Scientist: A lone tyrosine stands among the helical residues of the site on our target, a cytoplasmic protein from Enterobacteriaceae.

The target sequence is: MFKDKTPAADISALILNIGSQLYASVSYVQQTCDESELDIYRSAVGEIMGRMLIDIMNPIYKQHPELKPKELNRTSHRRFIFRS

The starting nanobody is: AVQLQASGGGFVQPGGSLRLSCAASGFRNSIYIMGWFRQAPGKEREFVSAIIVSDGDTYYADSVKGRFTISRDNSKNTVYLQMNSLRAEDTATYYCAARYPVTFLLGRAGYYDYWGQGTQVTVSS

Computed backbone of the complex, before any changes:
């Protein structure tokens, strides 16, 4: 996606932070709502984040592979550096 | 509700091959993640492989990279794990798992909401 590494890294970090907050919202619904509401809400968040992964994150990491979090590579447990 | 049916385990000698299958039903979305985990006795469940069902992107644990291949049937809703060059340390119960992509992290069992029954893989001479 981005030609220069600096905007690629900044947008990647922002998208990962947005994803972390969306995940927290699913956890909240899991703790506070019934299974049928959780199922609907979780699938809605999943569609949004699936689009973020395919349309934004994957194009960035195709051009800047060094920015890809190691947890997307499945063998490392890297903490994201995001604020809640 | 999402349901997963895993099959294909068995007994094989070192260097042999097995193919695991996992059939999925009940997903609401076109974008979801299916994967395989394994658990040996006395160990935590560990990530093996995952595939993003929509575009077919694949991910592997370092310990299986180059030996195992995850793939999807073009008719969708079924994924396979082709396991080649099997070693004694691959002996485990293998679990198919699935999730909506509500986190970009793939490698922890706690990120997966739906689990199939385990299928045993035993690699011994």
């Amino acid at each position: 996606m981005f030609k220069d590494k600096t905007p690629a890294a900044d947008i990647s970090a922002l998208i990962l932070n947005i994803g972390s907050q969306l995940y927290a919202s699913v956890s909240y619904v899991q703790q506070t709502c019934d299974e049928s509401e959780l199922d609907i809400y979780r699938s809605a968040v999943g569609e949004i984040m699936g689009r973020m992964l395919i349309d934004i994150m994957n194009p960035i990491y195709k051009q800047h592979p060094e920015l890809k979090p190691k947890e997307l590579n499945r063998t490392s447990h890297r903490r994201f550096i995001f604020r809640s | 509700a999402v349901q997963l049916q895993a099959s294909g385990g068995g007994f094989v000698q070192p260097g042999g091959s097995l193919r695991l299958s996992c059939a999925a039903s009940g997903f609401r979305n076109s974008i979801y993640i299916m994967g395989w985990f394994r658990q040996a006795p006395g160990k935590e469940r560990e990530f093996v492989s995952a595939i993003i069902v929509s575009d077919g992107d694949t991910y592997y644990a370092d310990s299986v990279k180059g030996r195992f291949t995850i793939s999807r049937d073009n008719s969708k809703n079924t994924v396979y794990l082709q396991m080649n060059s099997l070693r004694a340390e691959d002996t485990a119960t293998y679990y198919c798992a699935a999730r909506y992509p509500v986190t970009f992290l793939l490698g922890r069992a706690g990120y997966y909401d739906y689990w199939g029954q385990g299928t045993q893989v035993t690699v011994s001479s």

Colleague: Numbering runs sequentially along each chain, without an antibody scheme. Every structure and outcome here is a computed prediction, not a measurement.

Scientist: The first step is Tyr59Glu+Tyr100Arg, in the binder's CDR2 and CDR3 loops. What do those tyrosines touch?

Colleague: The starting design has no reliable placement, so their contacts are unknown. The pair is predicted to be deleterious. The variant's placement is uncertain too, leaving no structural explanation.

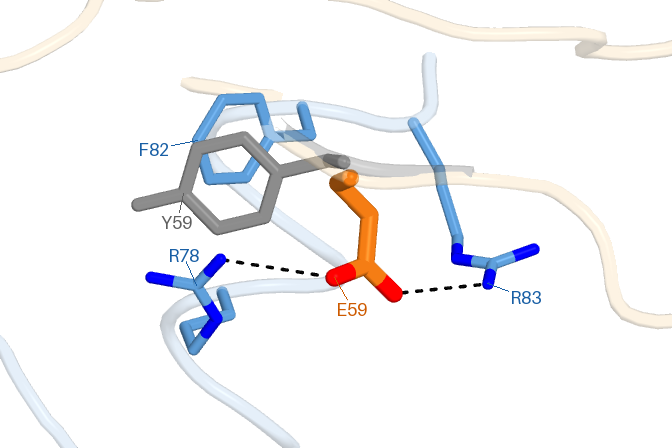
Tyr59Glu near target Arg78, Phe82 and Arg83, with the old binder overlaid on the new pose, the old side chain gray, the new orange and target residues blue. The close-ups each come from a single predicted structure, whose polar contacts are dashed; the text counts only contacts that most of the models share.

Scientist: And Tyr100Arg alone?

Colleague: Also a predicted loss, again without a dependable pose to explain it. The starting design remains our baseline, the best so far.

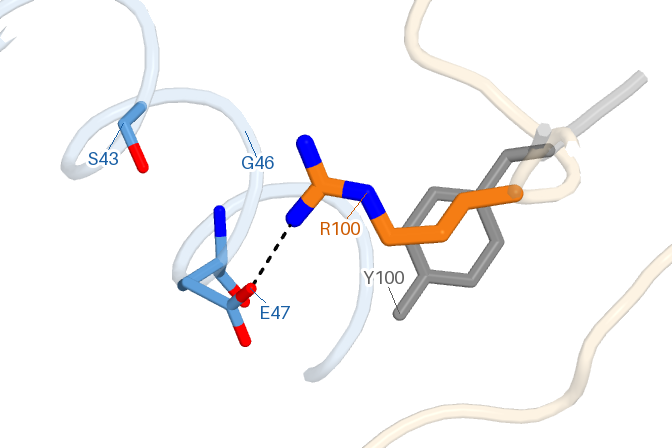
Tyr100Arg near target Ser43, Gly46 and Glu47, with the old binder overlaid on the new pose.

Scientist: What about Ile31Tyr, in CDR1, where the isoleucine's contacts are likewise unknown?

Colleague: That is predicted to be beneficial and becomes the baseline. A credible pose emerges, with Tyr31 lying against target Glu47, Gly50, Arg51 and Ile54 and hydrogen bonding to Arg51. Glycine leaves a flat patch on a helix, which probably suits a broad ring.

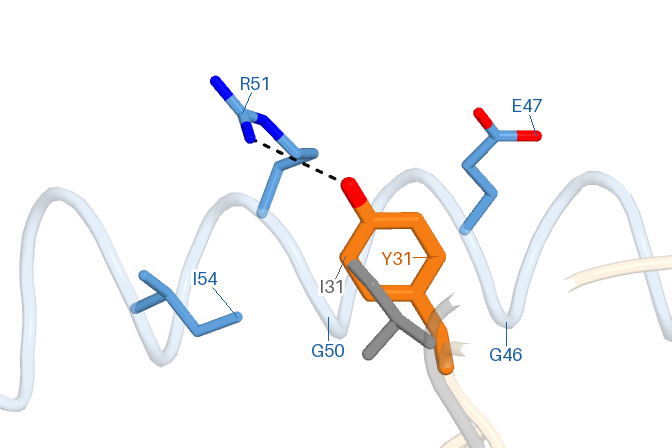
Ile31Tyr with target Glu47, Gly50, Arg51 and Ile54.

Scientist: How does Ser30Arg+Tyr111Glu compare?

Colleague: Ser30 in CDR1 has no consistent partner, while Tyr111 in CDR3 rests on target Tyr23. The result is a predicted loss, and the pose becomes uncertain. Removing the aromatic contact may matter, but the mutations cannot be separated.

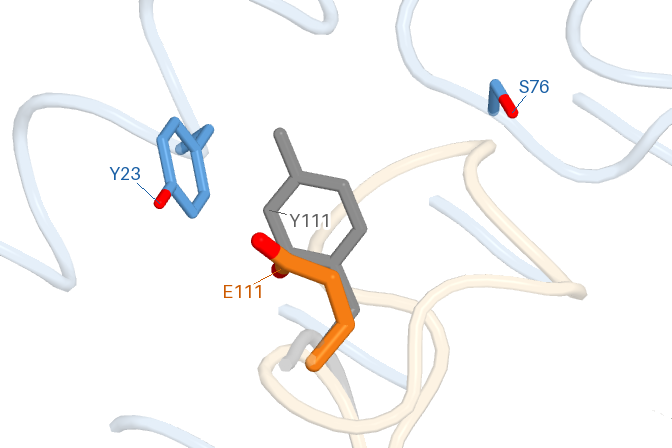
Tyr111Glu with target Tyr23 and Ser76.

Scientist: And Arg28Glu+Tyr111Asn?

Colleague: Besides that same tyrosine, this replaces CDR1's Arg28, which forms a salt bridge with target Asp39 and touches Ile40 and Ser43. It is predicted to be deleterious, with no trustworthy placement. Glutamate might repel Asp39, though either mutation could be responsible.

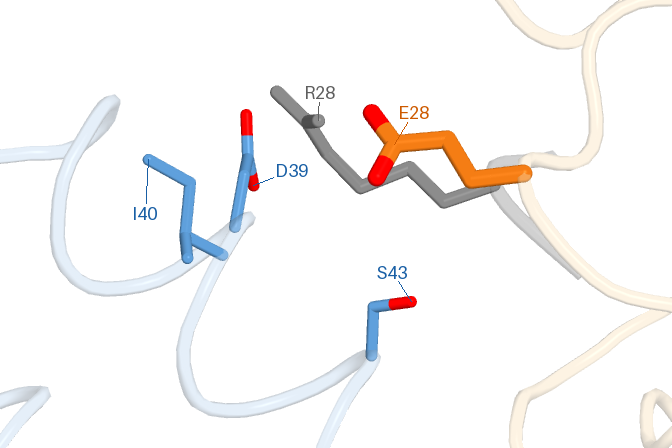
Arg28Glu with target Asp39, Ile40 and Ser43.

Scientist: Next is Pro101Ile, in CDR3. Where does the proline sit?

Colleague: Against target Gly46. This step is a large predicted gain and is carried forward. The binder shifts, and Ile101 meets target Met49 and Gly50. Binder Ile33 and Ile52 reach target Ile81, while binder Tyr31 trades target Ile54 for Gly46, and Tyr111 eases off target Tyr23. A larger hydrophobic side chain and a freer backbone may both help seat the loop.

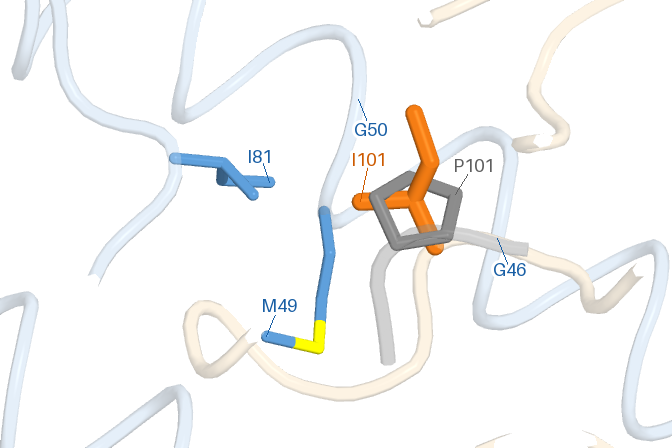
Pro101Ile with target Gly46, Met49, Gly50 and Ile81.

Scientist: What happens with Tyr100Asn+Ile101Thr?

Colleague: Tyr100 lies against target Arg42 and Ser43, beside the isoleucine we just discussed. Replacing both gives a large predicted loss and leaves the pose unresolved. Small polar side chains probably cover this helix poorly, though their individual shares are unknown.

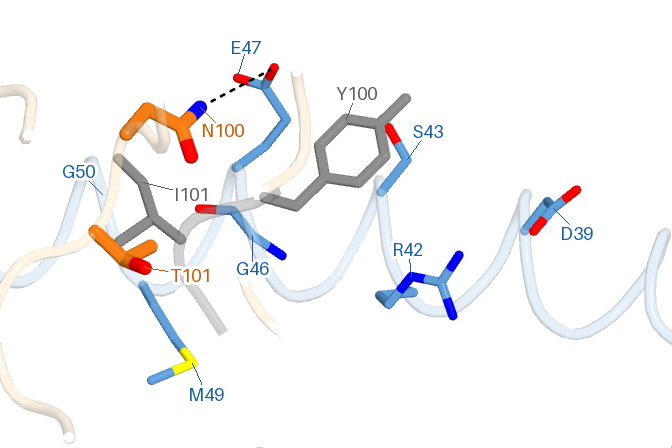
Tyr100Asn+Ile101Thr with target Arg42, Ser43, Met49 and Gly50.

Scientist: Thr103Ser removes a methyl group from CDR3. What does the threonine touch?

Colleague: Target Tyr23. The mutation is predicted to be deleterious. Serine keeps that contact, but binder Ile33 leaves target Ile81, and binder Asp57 loses its salt bridge to target Arg83. The methyl may help hold the loop's shape.

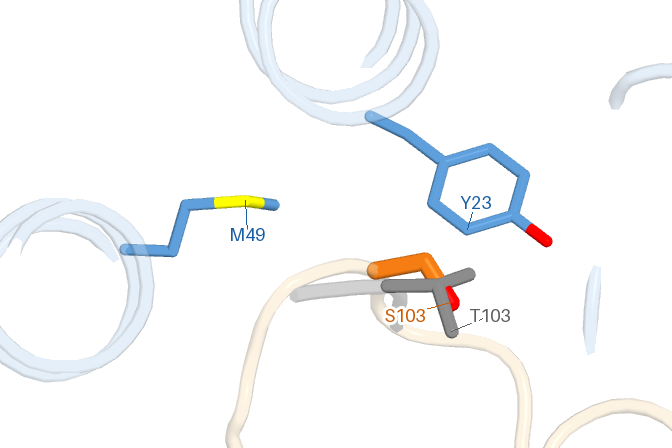
Thr103Ser with target Tyr23 and Met49.

Scientist: And adding a methyl next door, with Val102Ile?

Colleague: Val102 nestles among target Tyr23, Val26, Arg42 and Val45. The predicted loss is large. Isoleucine keeps all but Arg42, while binder Tyr60 loses its backbone hydrogen bond to target Arg79. The recess seems to leave little spare room.

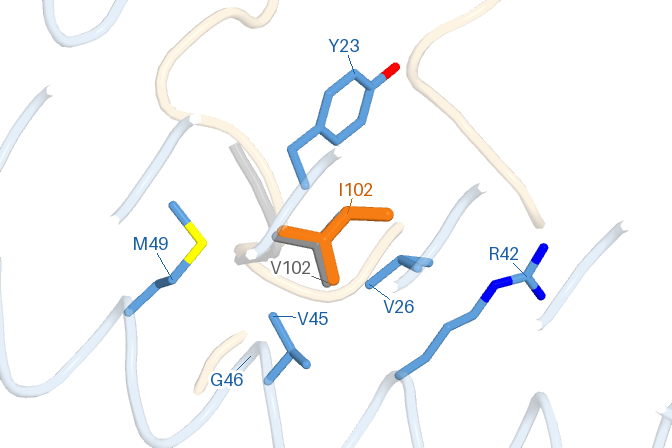
Val102Ile with target Tyr23, Val26, Arg42 and Val45.

Scientist: What of Tyr31Lys+Asp57Leu?

Colleague: Tyr31 covers target Gly46, Glu47, Gly50 and Arg51, and CDR2's Asp57 pairs with target Arg83. This is predicted to be strongly deleterious, and no reliable pose survives. Losing the ring, the salt bridge or both could explain it.

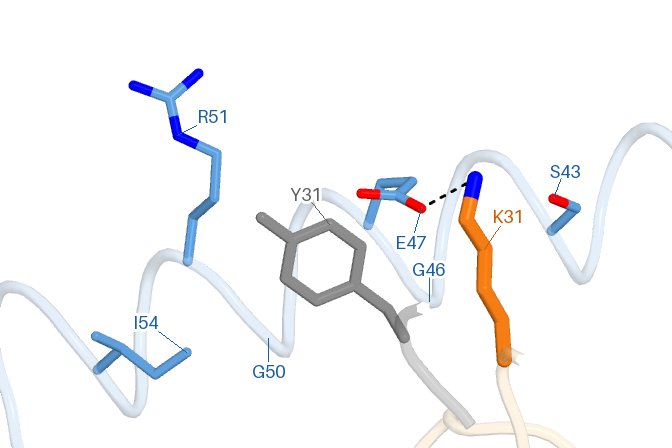
Tyr31Lys with target Gly46, Glu47, Gly50 and Arg51.

Scientist: Ile52Asn changes a CDR2 residue resting on target Ile81. How does it fare?

Colleague: It brings a large predicted loss. The binder moves, Asn52 only grazes target Leu53, and the salt bridge to target Arg83 disappears. A polar amide is probably a poor partner for Ile81.

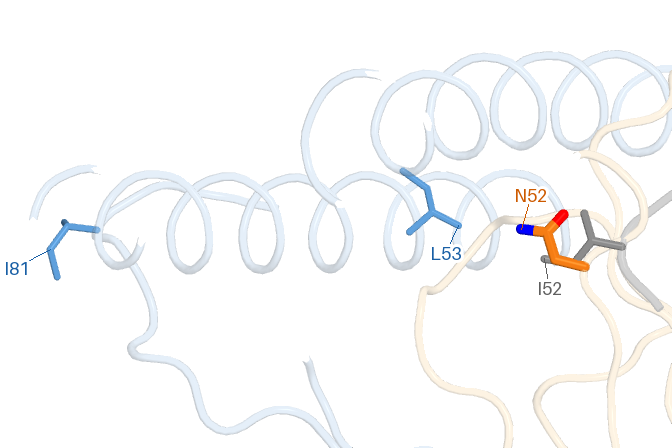
Ile52Asn with target Leu53 and Ile81.

Scientist: And Asp57Trp, replacing the partner of target Arg83?

Colleague: That is predicted to be deleterious. In a shifted pose, tryptophan meets target Asn58 and Lys68, while binder Ile33, Ile52 and Tyr59 lose interactions with target Ile81. The new contacts apparently do not repay those and the missing salt bridge.

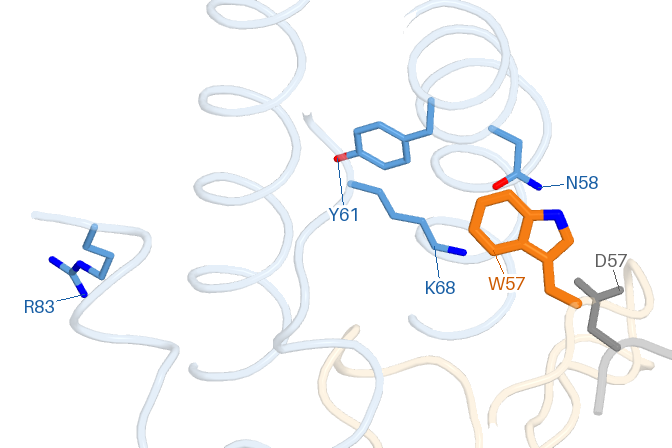
Asp57Trp with target Asn58, Lys68 and Arg83.

Scientist: What does Tyr100Val do, where the ring lies along target Arg42 and Ser43?

Colleague: The prediction is a large loss. Valine retains only Arg42, the pose changes, and binder Arg28 loses its salt bridge to target Asp39. Together with the arginine and asparagine variants, this suggests the position needs the ring's breadth.

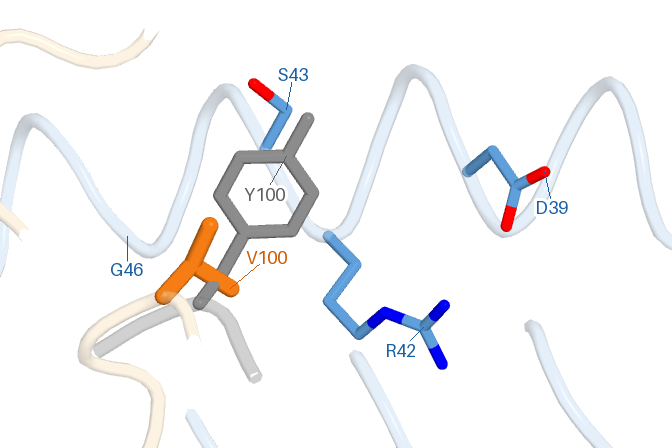
Tyr100Val with target Asp39, Arg42 and Ser43.

Scientist: And Tyr31Ala, over target Gly46 and Gly50?

Colleague: It is predicted to be strongly deleterious, and the placement becomes unreliable. This single mutation isolates the tyrosine's importance, probably because a methyl cannot span the flat patch.

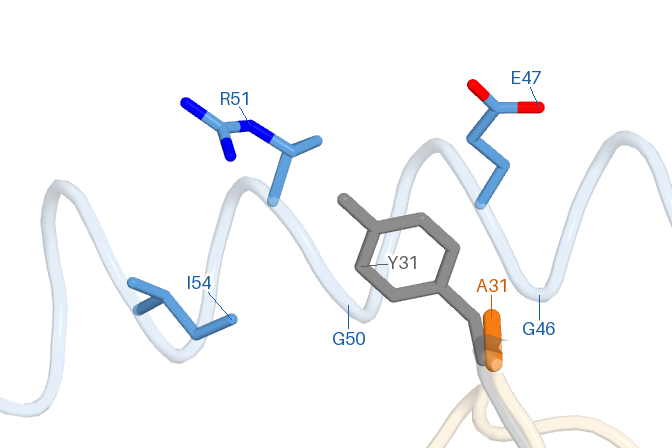
Tyr31Ala overlaid on the earlier design's pose, with target Gly46, Glu47, Gly50 and Arg51.

Scientist: Val102Met puts a flexible chain among target Tyr23, Val26, Arg42 and Val45. What follows?

Colleague: A large predicted loss. Methionine keeps only Val26 and Arg42, and the shifted binder lifts its Ile33 and Ile52 off target Ile81. As with isoleucine, extra size is the likely problem.

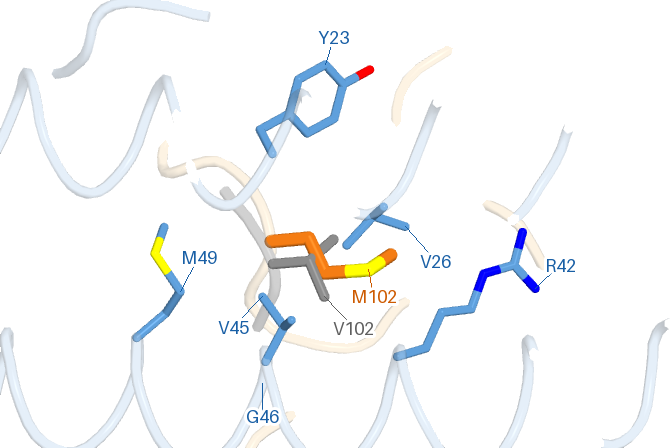
Val102Met with target Tyr23, Val26, Arg42 and Val45.

Scientist: How about Ile52Leu+Tyr111Glu?

Colleague: Ile52 contacts target Ile81, while Tyr111 now only brushes target Tyr23. The pair is predicted to be beneficial and joins the baseline. Leu52 keeps the Ile81 contact, and Glu111 has no regular partner. Binder Phe104 trades target Ile81 for Ile15, and Val102 leaves target Arg42. Neither mutation can claim the gain alone. Tyr111Glu appears in an earlier losing pair, but the ring may have become dispensable once Pro101Ile moved the binder.

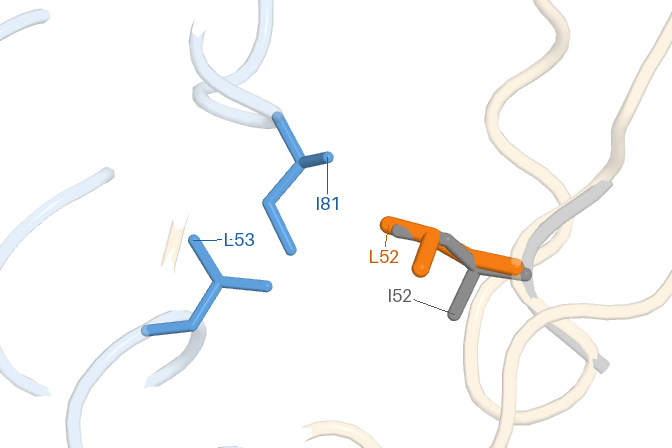
Ile52Leu with target Leu53 and Ile81.

Scientist: Next is Tyr31Gly+Asp57Asn, changing the ring on the target's glycine patch and the charge facing its Arg83.

Colleague: That is a large predicted loss. The binder shifts, with Gly31 skimming target Gly46 and Glu47, and Asn57 scarcely reaching target Asn58. Given the single mutations at these positions, both changes probably contribute.

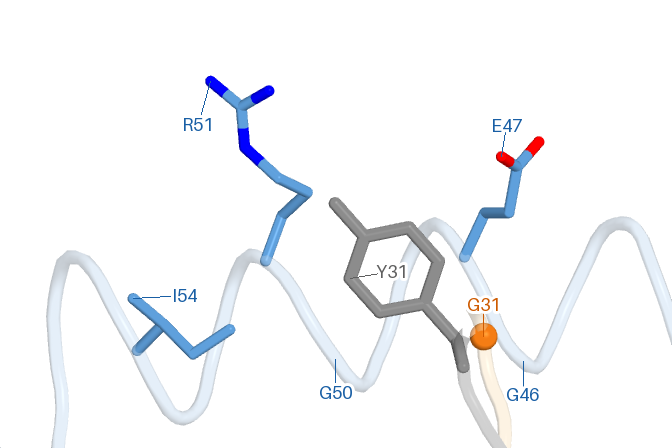
Tyr31Gly with target Gly46, Glu47, Gly50 and Arg51.

Scientist: And Gly107Thr+Tyr114Gln, both in CDR3?

Colleague: Gly107 lightly touches target His77, and Tyr114 grazes target Asp39 and Arg42. The step is predicted to be strongly deleterious. Thr107 finds no steady partner, and Gln114 only brushes Arg42. The binder moves, losing contacts with target His77, Ile81 and Arg83. Such faint original contacts do not explain the loss, although the loop may need glycine's flexibility.

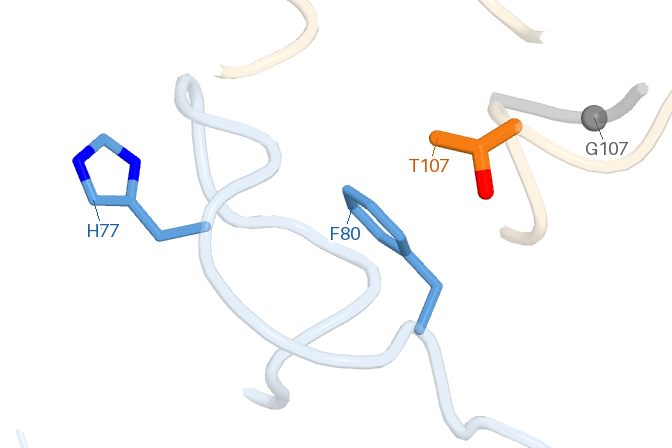
Gly107Thr with target His77 and Phe80.

Scientist: What about reversing a CDR3 charge with Arg108Asp?

Colleague: Arg108 hydrogen bonds to the backbone of target Ser76 and lies against Ser76 and Arg78, close to the latter's positive charge. Reversal gives a large predicted loss. Aspartate hardly reaches target His77 and Arg78, and binder Tyr59 and Tyr60 lose their hydrogen bonds to that loop. Arginine's reach and hydrogen bonding seem to outweigh any repulsion.

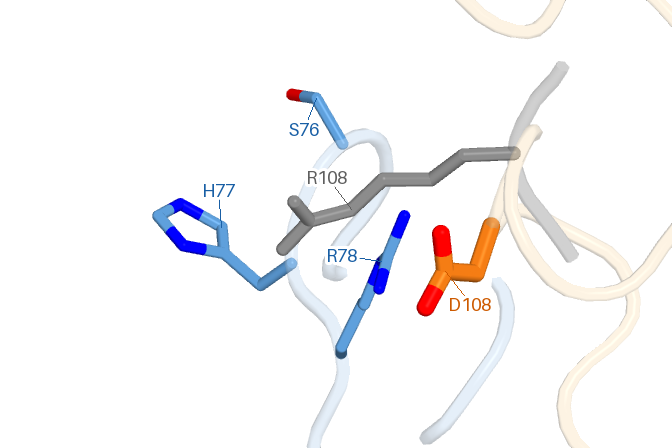
Arg108Asp with target Ser76, His77 and Arg78.

Scientist: Which design is best overall?

Colleague: The one carrying Ile31Tyr+Ile52Leu+Pro101Ile+Tyr111Glu, a large predicted gain over the start, with a confidently modelled interface.

Its sequence is: AVQLQASGGGFVQPGGSLRLSCAASGFRNSYYIMGWFRQAPGKEREFVSAILVSDGDTYYADSVKGRFTISRDNSKNTVYLQMNSLRAEDTATYYCAARYIVTFLLGRAGEYDYWGQGTQVTVSS

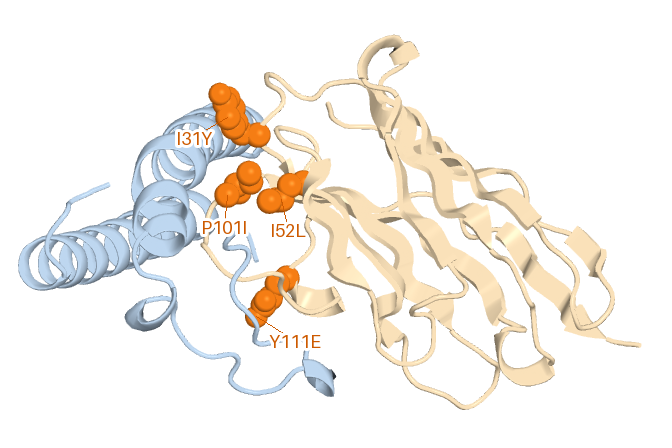
The whole final complex, with the target pale blue, the binder pale orange and side chains that differ from the start as orange spheres.

Scientist: So what does this target want from a binder?

Colleague: On the target's helices, the predictions favor close shape matching: a tyrosine at binder position 31 over Gly46 and Gly50, another at 100 along Arg42 and Ser43, and a hydrophobic isoleucine at 101 against Met49. Beside target Tyr23, they prefer a compact valine at 102 and threonine at 103.

Along the target's loop, they favor an aliphatic side chain at binder position 52 for Ile81, aspartate at 57 for Arg83, and arginine at 108 reaching toward Ser76. Binder Phe104 and Leu106 add hydrophobic contacts and backbone hydrogen bonds, though no step tests them.

The predictions argue against shrinking the rings at 31 and 100, enlarging Val102, making position 52 polar, giving up the Asp57 salt bridge, or reversing Arg108 merely because a like charge lies nearby.